Researcher: How does a helical minibinder grip a site made mostly of loops, where exposed aromatic rings and prolines lie among acidic side chains and backbone groups that need polar partners? The target is a Nudix hydrolase domain-containing protein from Pseudomonadota.

Target sequence: MGMFETPIATVDVALFTVSEGRLCVMLAKRPDDSEIFPGVFALPGGYIHVTEDDDAEACARRVLRGKAGLRVPYLEQLCTFSGKFRDPRAWSLSVAYYAVVPATELVGTSLRLAPVDELPALPFDHNQIVATASRRLRGKASYSSLPTFLLPEKFTFDELHAVYQQVMGVGINKVSFRRKIENQGIVVPVPGEKHYGAHRPAQLYRAAERTLMEFDQII

Starting binder: SMEFFKKAMKLVLKMIQILMLLSQEVNFKERNKLLLELMNARNQLAQIVDENEDDDDDEEVIEKLKEILEKINKLIEIIVPKLKEQKAKMKAQQ

Predicted starting complex, target first:
């Protein structure tokens, strides 16, 4: 018998990709039998299942598998959103996560892609969750290999440069960017493999590490 | 200082308009949409209050906005059961 009421504990995931040159977040349609906002698009999320989920991260991964059929290359806890009014049904908390995935992994999914800068009204505090997550993502891109997780395994340098610009939302001098990326050692050439395009082949690269690498200088 | 107040009052007027519409008989889909818009406007007003609450020059205005937020939050709690009840009526008639 507990002395205190326990709050509803949930996880929500801001799943990002880049599509058509734009940073986008993935939305899931709420079930038709939801108590509130049935059929409305929202961040993928759900209640923590204390018997299945070893922790909040496990819940986030279960949500991504269940709502999208996805295993993501990068997932990180954002922060907790909580309080009396975010869900009018009850006091609740959401341990929010953000994740990134290449757009090619989303083909055939039932998730809806929404550009972050044209985001519709979302239920609860999900617009604030996306705003906070996109700020975190953009900041982290300036000092880490995080944008490489938005690319397929092999990519050209021009694709890497483009994804950094798309995530950060600013133009980046290509010569300066190449020098920094080469000095940080976050990508390596794939020997003997090139991408064949309109004019001349471009060297293919892959991420040097499967985990996030941080820079010693901001891009 | 007048910029945040102007934004806040636009949100308050929008929420009053939404509440007037919710006081009328509307179908479930429209009620669901109006509730979503109301909560989004409430969230935006709450953010404005949070961003400006440390400004001593605007303390009286901020306290008034907090009172409005409290009233809006209570109304939202009341509206949620009515949304659920209206959905049940639609389902029973189909």

Modeller: The binder meets those loops with its second and third helices. All structures and outcomes here are computed from a structural model, so they are plausible but unmeasured. Each variant is compared with the parent sequence, meaning the best design up to that point.

Researcher: Take N40M/K87R. Binder N40, on helix 2, touches target A121 and hydrogen-bonds to the L122 backbone. Binder K87, on helix 3, grazes target D32 and S34.

Modeller: That is a large predicted loss. M40 lies against target A121 and N127, while R87 bonds to the backbone of target D32 and S34 and touches D33 and P38. These contacts do not explain the loss, and neither replacement can be blamed alone.

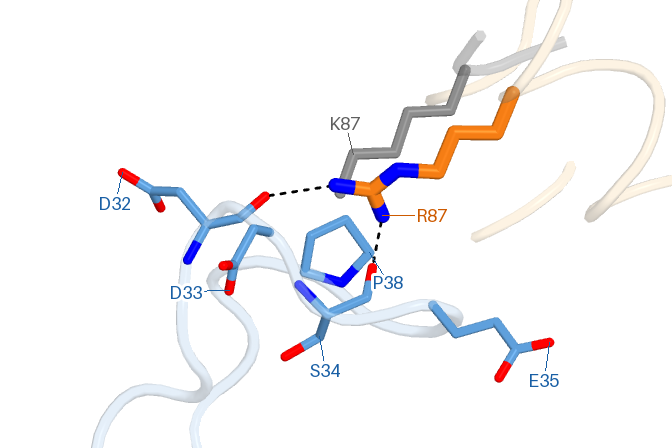
K87R beside target D32, D33, S34 and P38, with the old side chain gray, the new one orange and target residues blue. In every panel, a dashed line is a polar contact in that particular model; a bond that most other predictions lack is treated as absent in the text.

Researcher: What about E37Q/N40Y? Binder E37, on helix 2, has no lasting target contact, and N40 again starts against target A121 and L122.

Modeller: This variant ranks higher and becomes the parent sequence. Y40 rests against target A121 and N127, Q37 finds no steady partner, and binder K87 gains a bond to the target D33 backbone. The broad ring may repay the lost L122 hydrogen bond, although its contribution is not isolated.

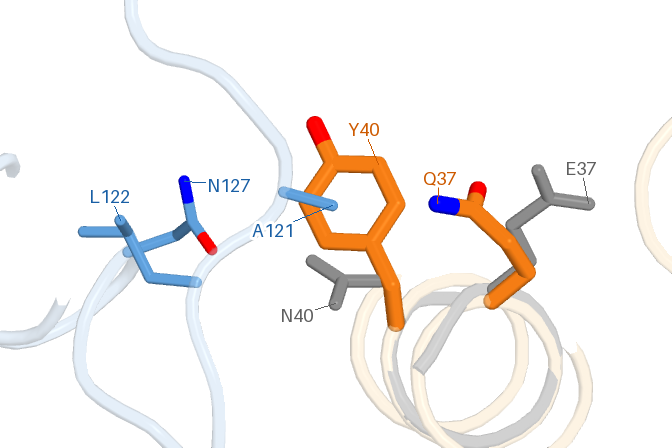
E37Q/N40Y with target A121, L122 and N127.

Researcher: L36E/R42Y alters helix 2, where L36 touches target F37 and P123, and R42 hydrogen-bonds to the target F85 backbone. What happens?

Modeller: Predicted affinity decreases sharply. The binder adopts a different pose, with E36 against target F37 and Y42 against target F85 and P88. A carboxylate in nonpolar surroundings is probably costly, as is giving up arginine's backbone bond.

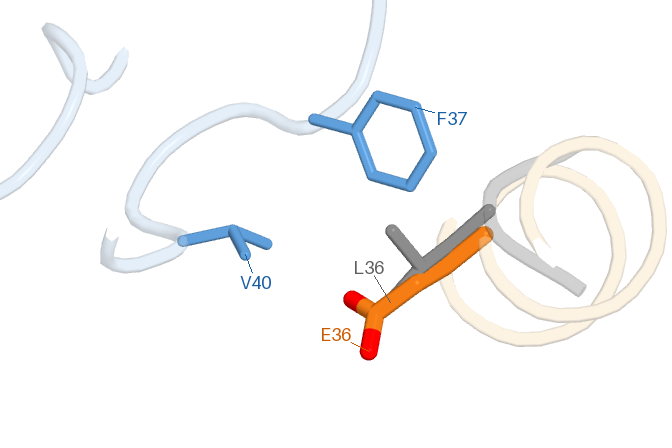
L36E near target F37 and V40, with the old binder laid onto the new pose.

Researcher: And Y40Q/R42I, replacing the ring beside target A121 and N127 and the arginine bonded to target F85?

Modeller: It ranks lower. The pose shifts, and Q40 touches target A121 and hydrogen-bonds to N127 and the L122 backbone, but I42 hardly reaches target F85. Backbone bonds to target F85, F37 and D33 disappear, which may outweigh the new contacts.

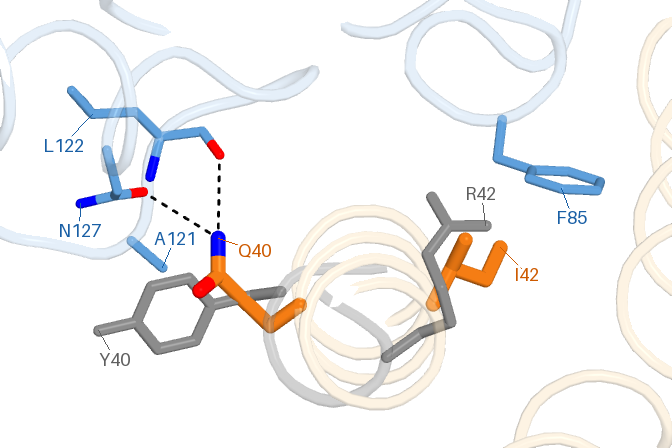
Y40Q/R42I with target F85, A121, L122 and N127.

Researcher: P81A/K87R lies on helix 3. P81 makes no steady target contact, while K87 touches target D33 and bonds to the backbone of D33 and S34.

Modeller: The predicted effect is positive, and both replacements enter the parent sequence. R87 leans on target D33 and bonds to the backbone of D32 and D33. A81 has no regular partner, but restores the backbone NH that proline lacks and may steady the helix. K87R also appears in the losing N40M variant, so its companions evidently matter.

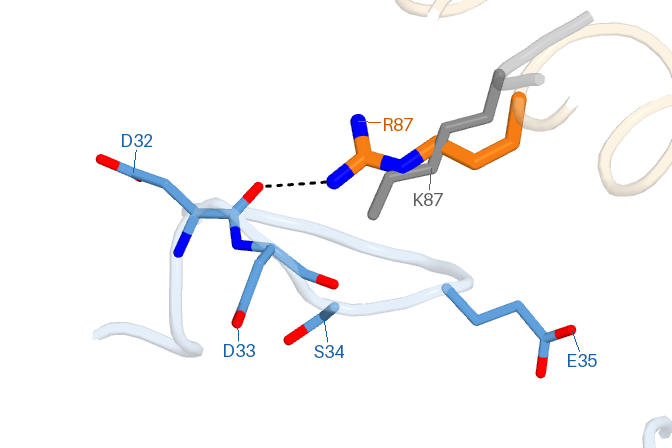
K87R alongside target D32, D33, S34 and E35.

Researcher: How does N43Q/R87I fare? N43, on helix 2, bonds to the target F124 backbone, and R87 holds target D32 and D33.

Modeller: It is predicted to be very harmful. Q43 now touches target D125 and I87 touches target P38, and neither keeps its backbone bonding. Glutamine may be too long for the original geometry, and isoleucine's side chain cannot donate a hydrogen bond.

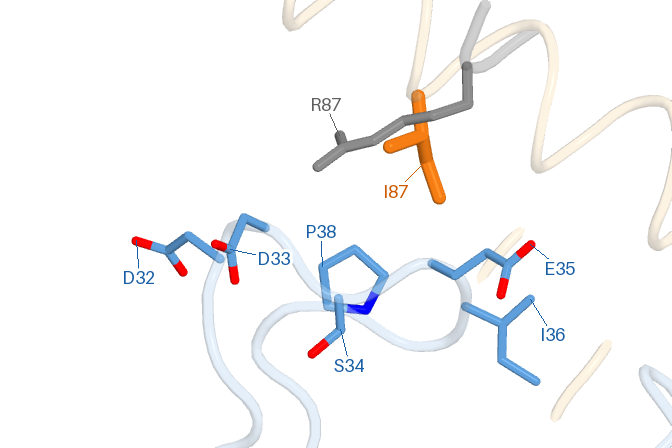
R87I with target D32 through I36, and P38.

Researcher: Consider L13I/Q47E. L13, on helix 1, has no persistent target contact, and Q47, on helix 2, just brushes target Q128.

Modeller: The pair is predicted to be harmless, with no real gain, so the parent sequence stays. Neither new residue steadily engages the target, which probably explains the indifference.

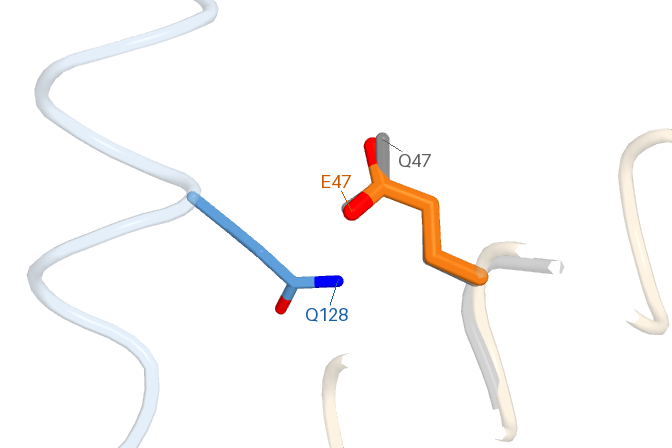
Q47E and target Q128.

Researcher: R42W/L83F brings in aromatic rings. R42 bonds to the target F85 backbone, and L83, on helix 3, only skims target I36.

Modeller: The variant ranks far lower. W42 lies against target F85 without the hydrogen bond, F83 finds no stable contact, and binder R87 lets go of target D33. Ring contact seems a poor substitute for arginine's bond, though F83 may contribute to the loss.

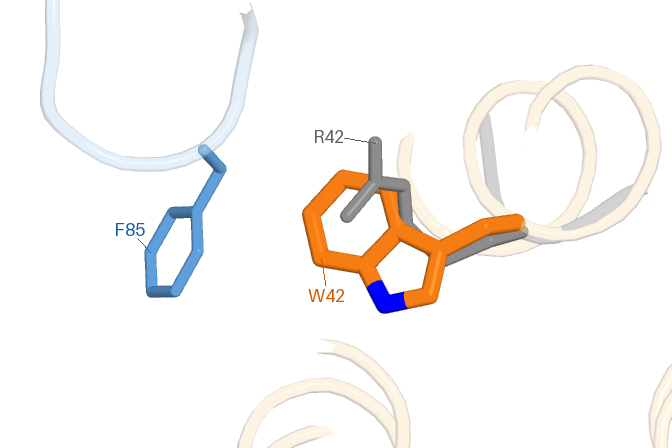
R42W beside target F85.

Researcher: Suppose those same residues, by target F85 and I36, change as R42W/L83S instead?

Modeller: Again the predicted effect is strongly negative. The binder cannot be placed reliably, so there are no new contacts to interpret. The shared tryptophan is a suspect, but both variants also remove binder L83.

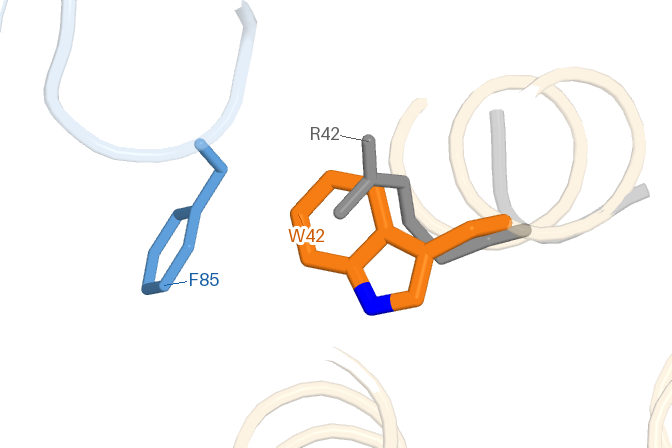
R42W shown with target F85.

Researcher: What of K33D/Q47E on helix 2? Binder K33 lacks a regular target partner, and Q47 lightly touches target Q128.

Modeller: Predicted affinity is about unchanged, and neither replacement is kept. The new aspartate makes no steady contact and E47 still only grazes target Q128, suggesting both positions are peripheral. Binder R87 adds contacts with target S34 and E35, to no evident benefit.

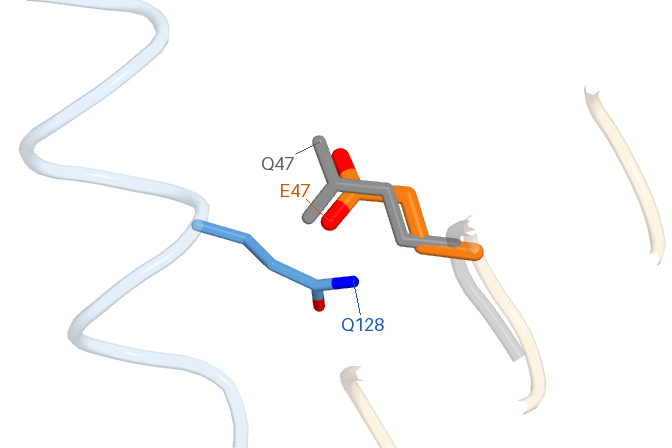
Q47E near target Q128.

Researcher: In L36I/R87F, the old leucine sits against target F37, L122 and P123, and the old arginine bonds to target D32 and D33. What is the result?

Modeller: It ranks about level with the parent sequence, which stays. I36 keeps leucine's partners and adds target V40 and A121, while F87 lies along target D33, S34 and E35. Broader packing may offset the missing hydrogen bonds.

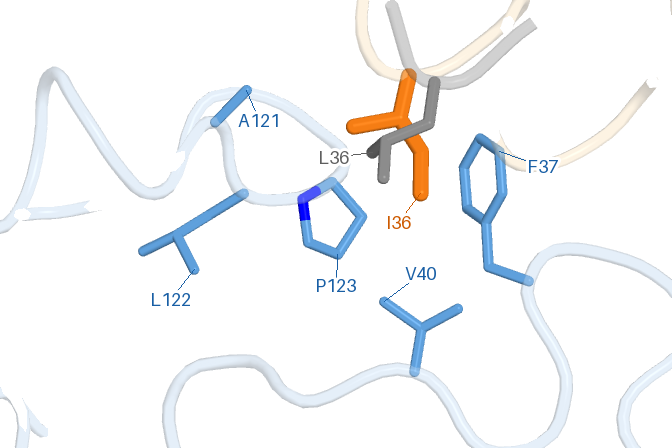
L36I among target F37, V40, A121, L122 and P123.

Researcher: And L35Y/L36V? Both helix 2 leucines touch target F37, with L36 also reaching target L122 and P123.

Modeller: A large predicted loss follows. Both new residues still meet target F37, and V36 gains target V40 and A121 but misses P123. Binder M39 also loses target F37 and P88, so changing these side-chain sizes may disturb the neighbouring nonpolar fit.

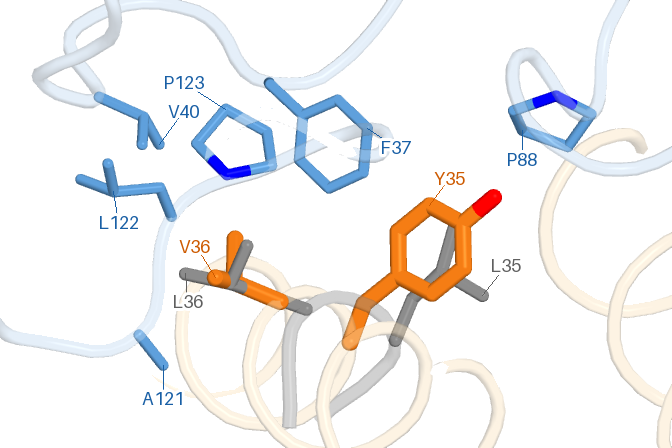
L35Y/L36V with target F37, V40, P88 and A121 through P123.

Researcher: N32S/R87H changes residues that bond to the target backbone: N32, on helix 2, at target F37, and R87 at target D32 and D33.

Modeller: The predicted effect is neutral, and the variant is not carried forward. S32 preserves the bond to target F37, while H87 bonds to the target D33 backbone and touches S34 and E35. These smaller polar groups can apparently do similar work.

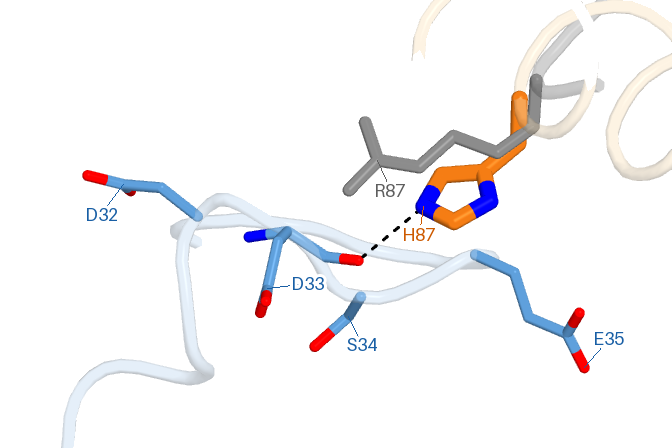
R87H beside target D32, D33, S34 and E35.

Researcher: What does N32L/L36F do? It replaces the asparagine bonded to target F37 and the leucine against target F37, L122 and P123.

Modeller: Predicted affinity decreases greatly. L32 touches target F37 without a hydrogen bond. F36 adds target V40 and A121, yet binder F28 and I76 lose target P38 and P88, respectively. The missing bond or the extra bulk could be unsettling the wider interface.

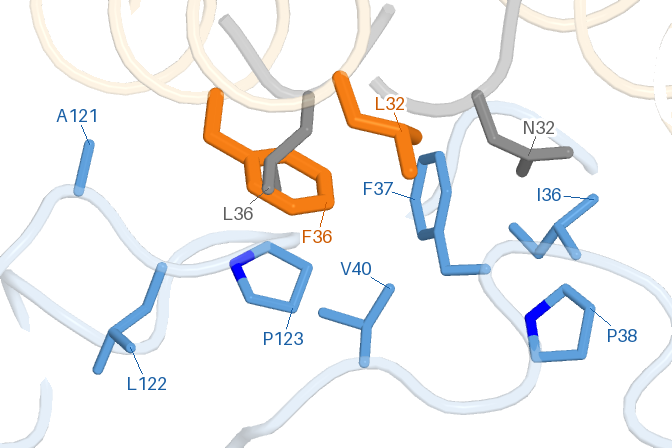
N32L/L36F with target F37, P38, V40 and A121 through P123.

Researcher: R42Y/N73T centres on target F85, whose backbone bonds to R42 and which also touches N73 of binder helix 3.

Modeller: This pair is predicted to be severely harmful. T73 still meets target F85, but Y42 scarcely does, and binder I76 loses target P88. As in the other replacements of R42, the absent backbone bond is a likely cause.

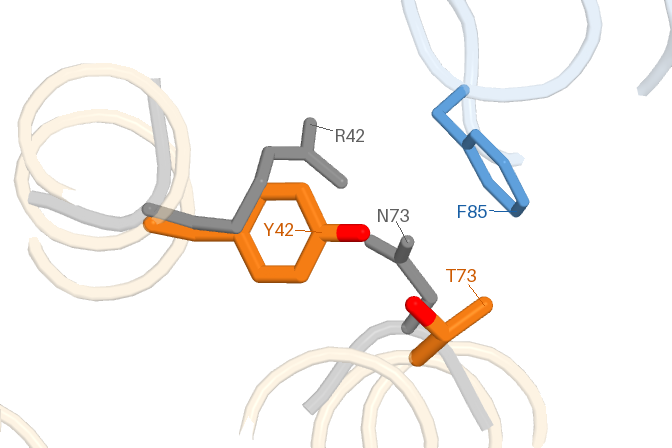
R42Y/N73T around target F85.

Researcher: How about N32Y/I76F? N32 bonds to the target F37 backbone, and I76, on helix 3, rests on target P88.

Modeller: It ranks much lower. Y32 bonds instead to the target E35 backbone and touches I36, F37 and P38, while F76 retains target P88. Binder R87 loses its bond to target D33. Larger rings add contact, but perhaps spoil the alignment with this loop.

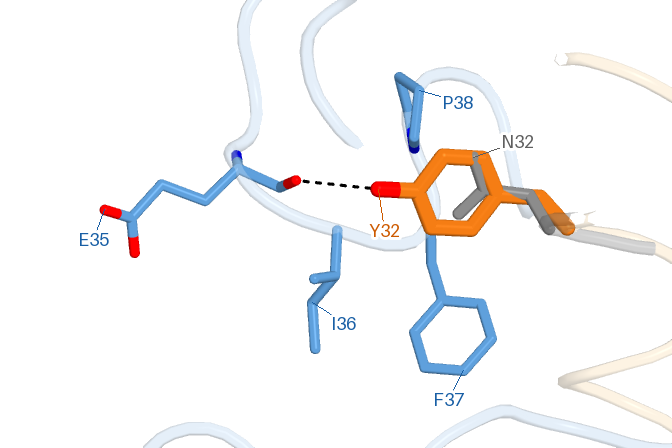
N32Y with target E35, I36, F37 and P38.

Researcher: Take L36K/Y40I, where L36 meets target F37, L122 and P123, and Y40 meets target A121 and N127.

Modeller: The predicted loss is large. No dependable pose emerges, so contacts cannot explain it. Putting a charge against a nonpolar patch while removing the nearby ring is a plausible cause.

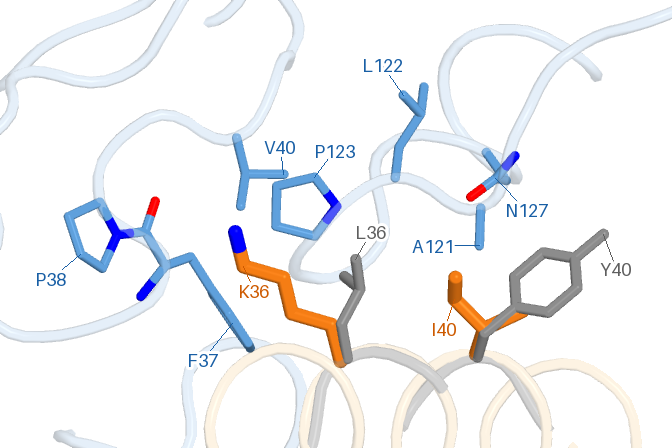
L36K/Y40I laid onto the earlier design's pose, near target F37, A121 through P123, and N127.

Researcher: Which design is best overall?

Modeller: The one carrying E37Q/N40Y/P81A/K87R. It ranks far higher than the start, and its interface is confidently predicted.

Final binder: SMEFFKKAMKLVLKMIQILMLLSQEVNFKERNKLLLQLMYARNQLAQIVDENEDDDDDEEVIEKLKEILEKINKLIEIIVAKLKEQRAKMKAQQ

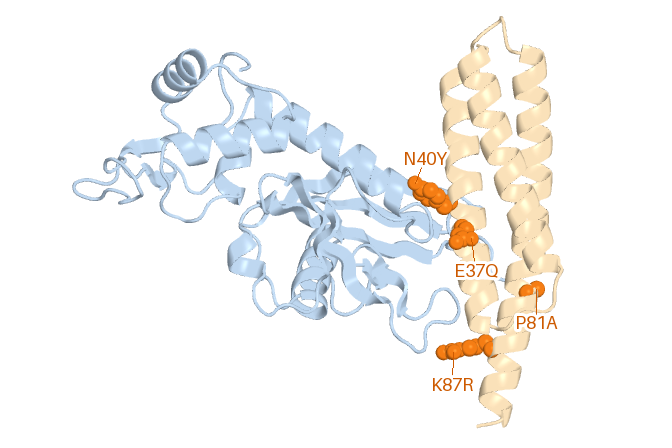
The whole final complex, with the target pale blue, the binder pale orange and side chains that differ from the start as orange spheres.

Researcher: So what does this target want from a binder?

Modeller: The predictions favor a fitted nonpolar centre surrounded by hydrogen bonds to loop backbones. Binder L35, L36 and M39 gather around target F37, binder F28 meets target P38, and binder M39, I76 and V80 cover target P88. Binder position 36 suits leucine or isoleucine, and position 40 fares best with tyrosine against target A121 and N127.

For the target backbone, they favor asparagine or serine at binder position 32, facing F37; arginine at 42, facing F85; and asparagine at 43, facing F124. On helix 3, A81 with R87 is favored, although histidine and phenylalanine at 87 appear in neutral variants.

Because the replacements come in pairs, individual preferences remain inferences. With that caution, the predictions argue against replacing binder R42, placing a charge at 36, putting bulky residues at 32, or resizing the leucines at 35 and 36.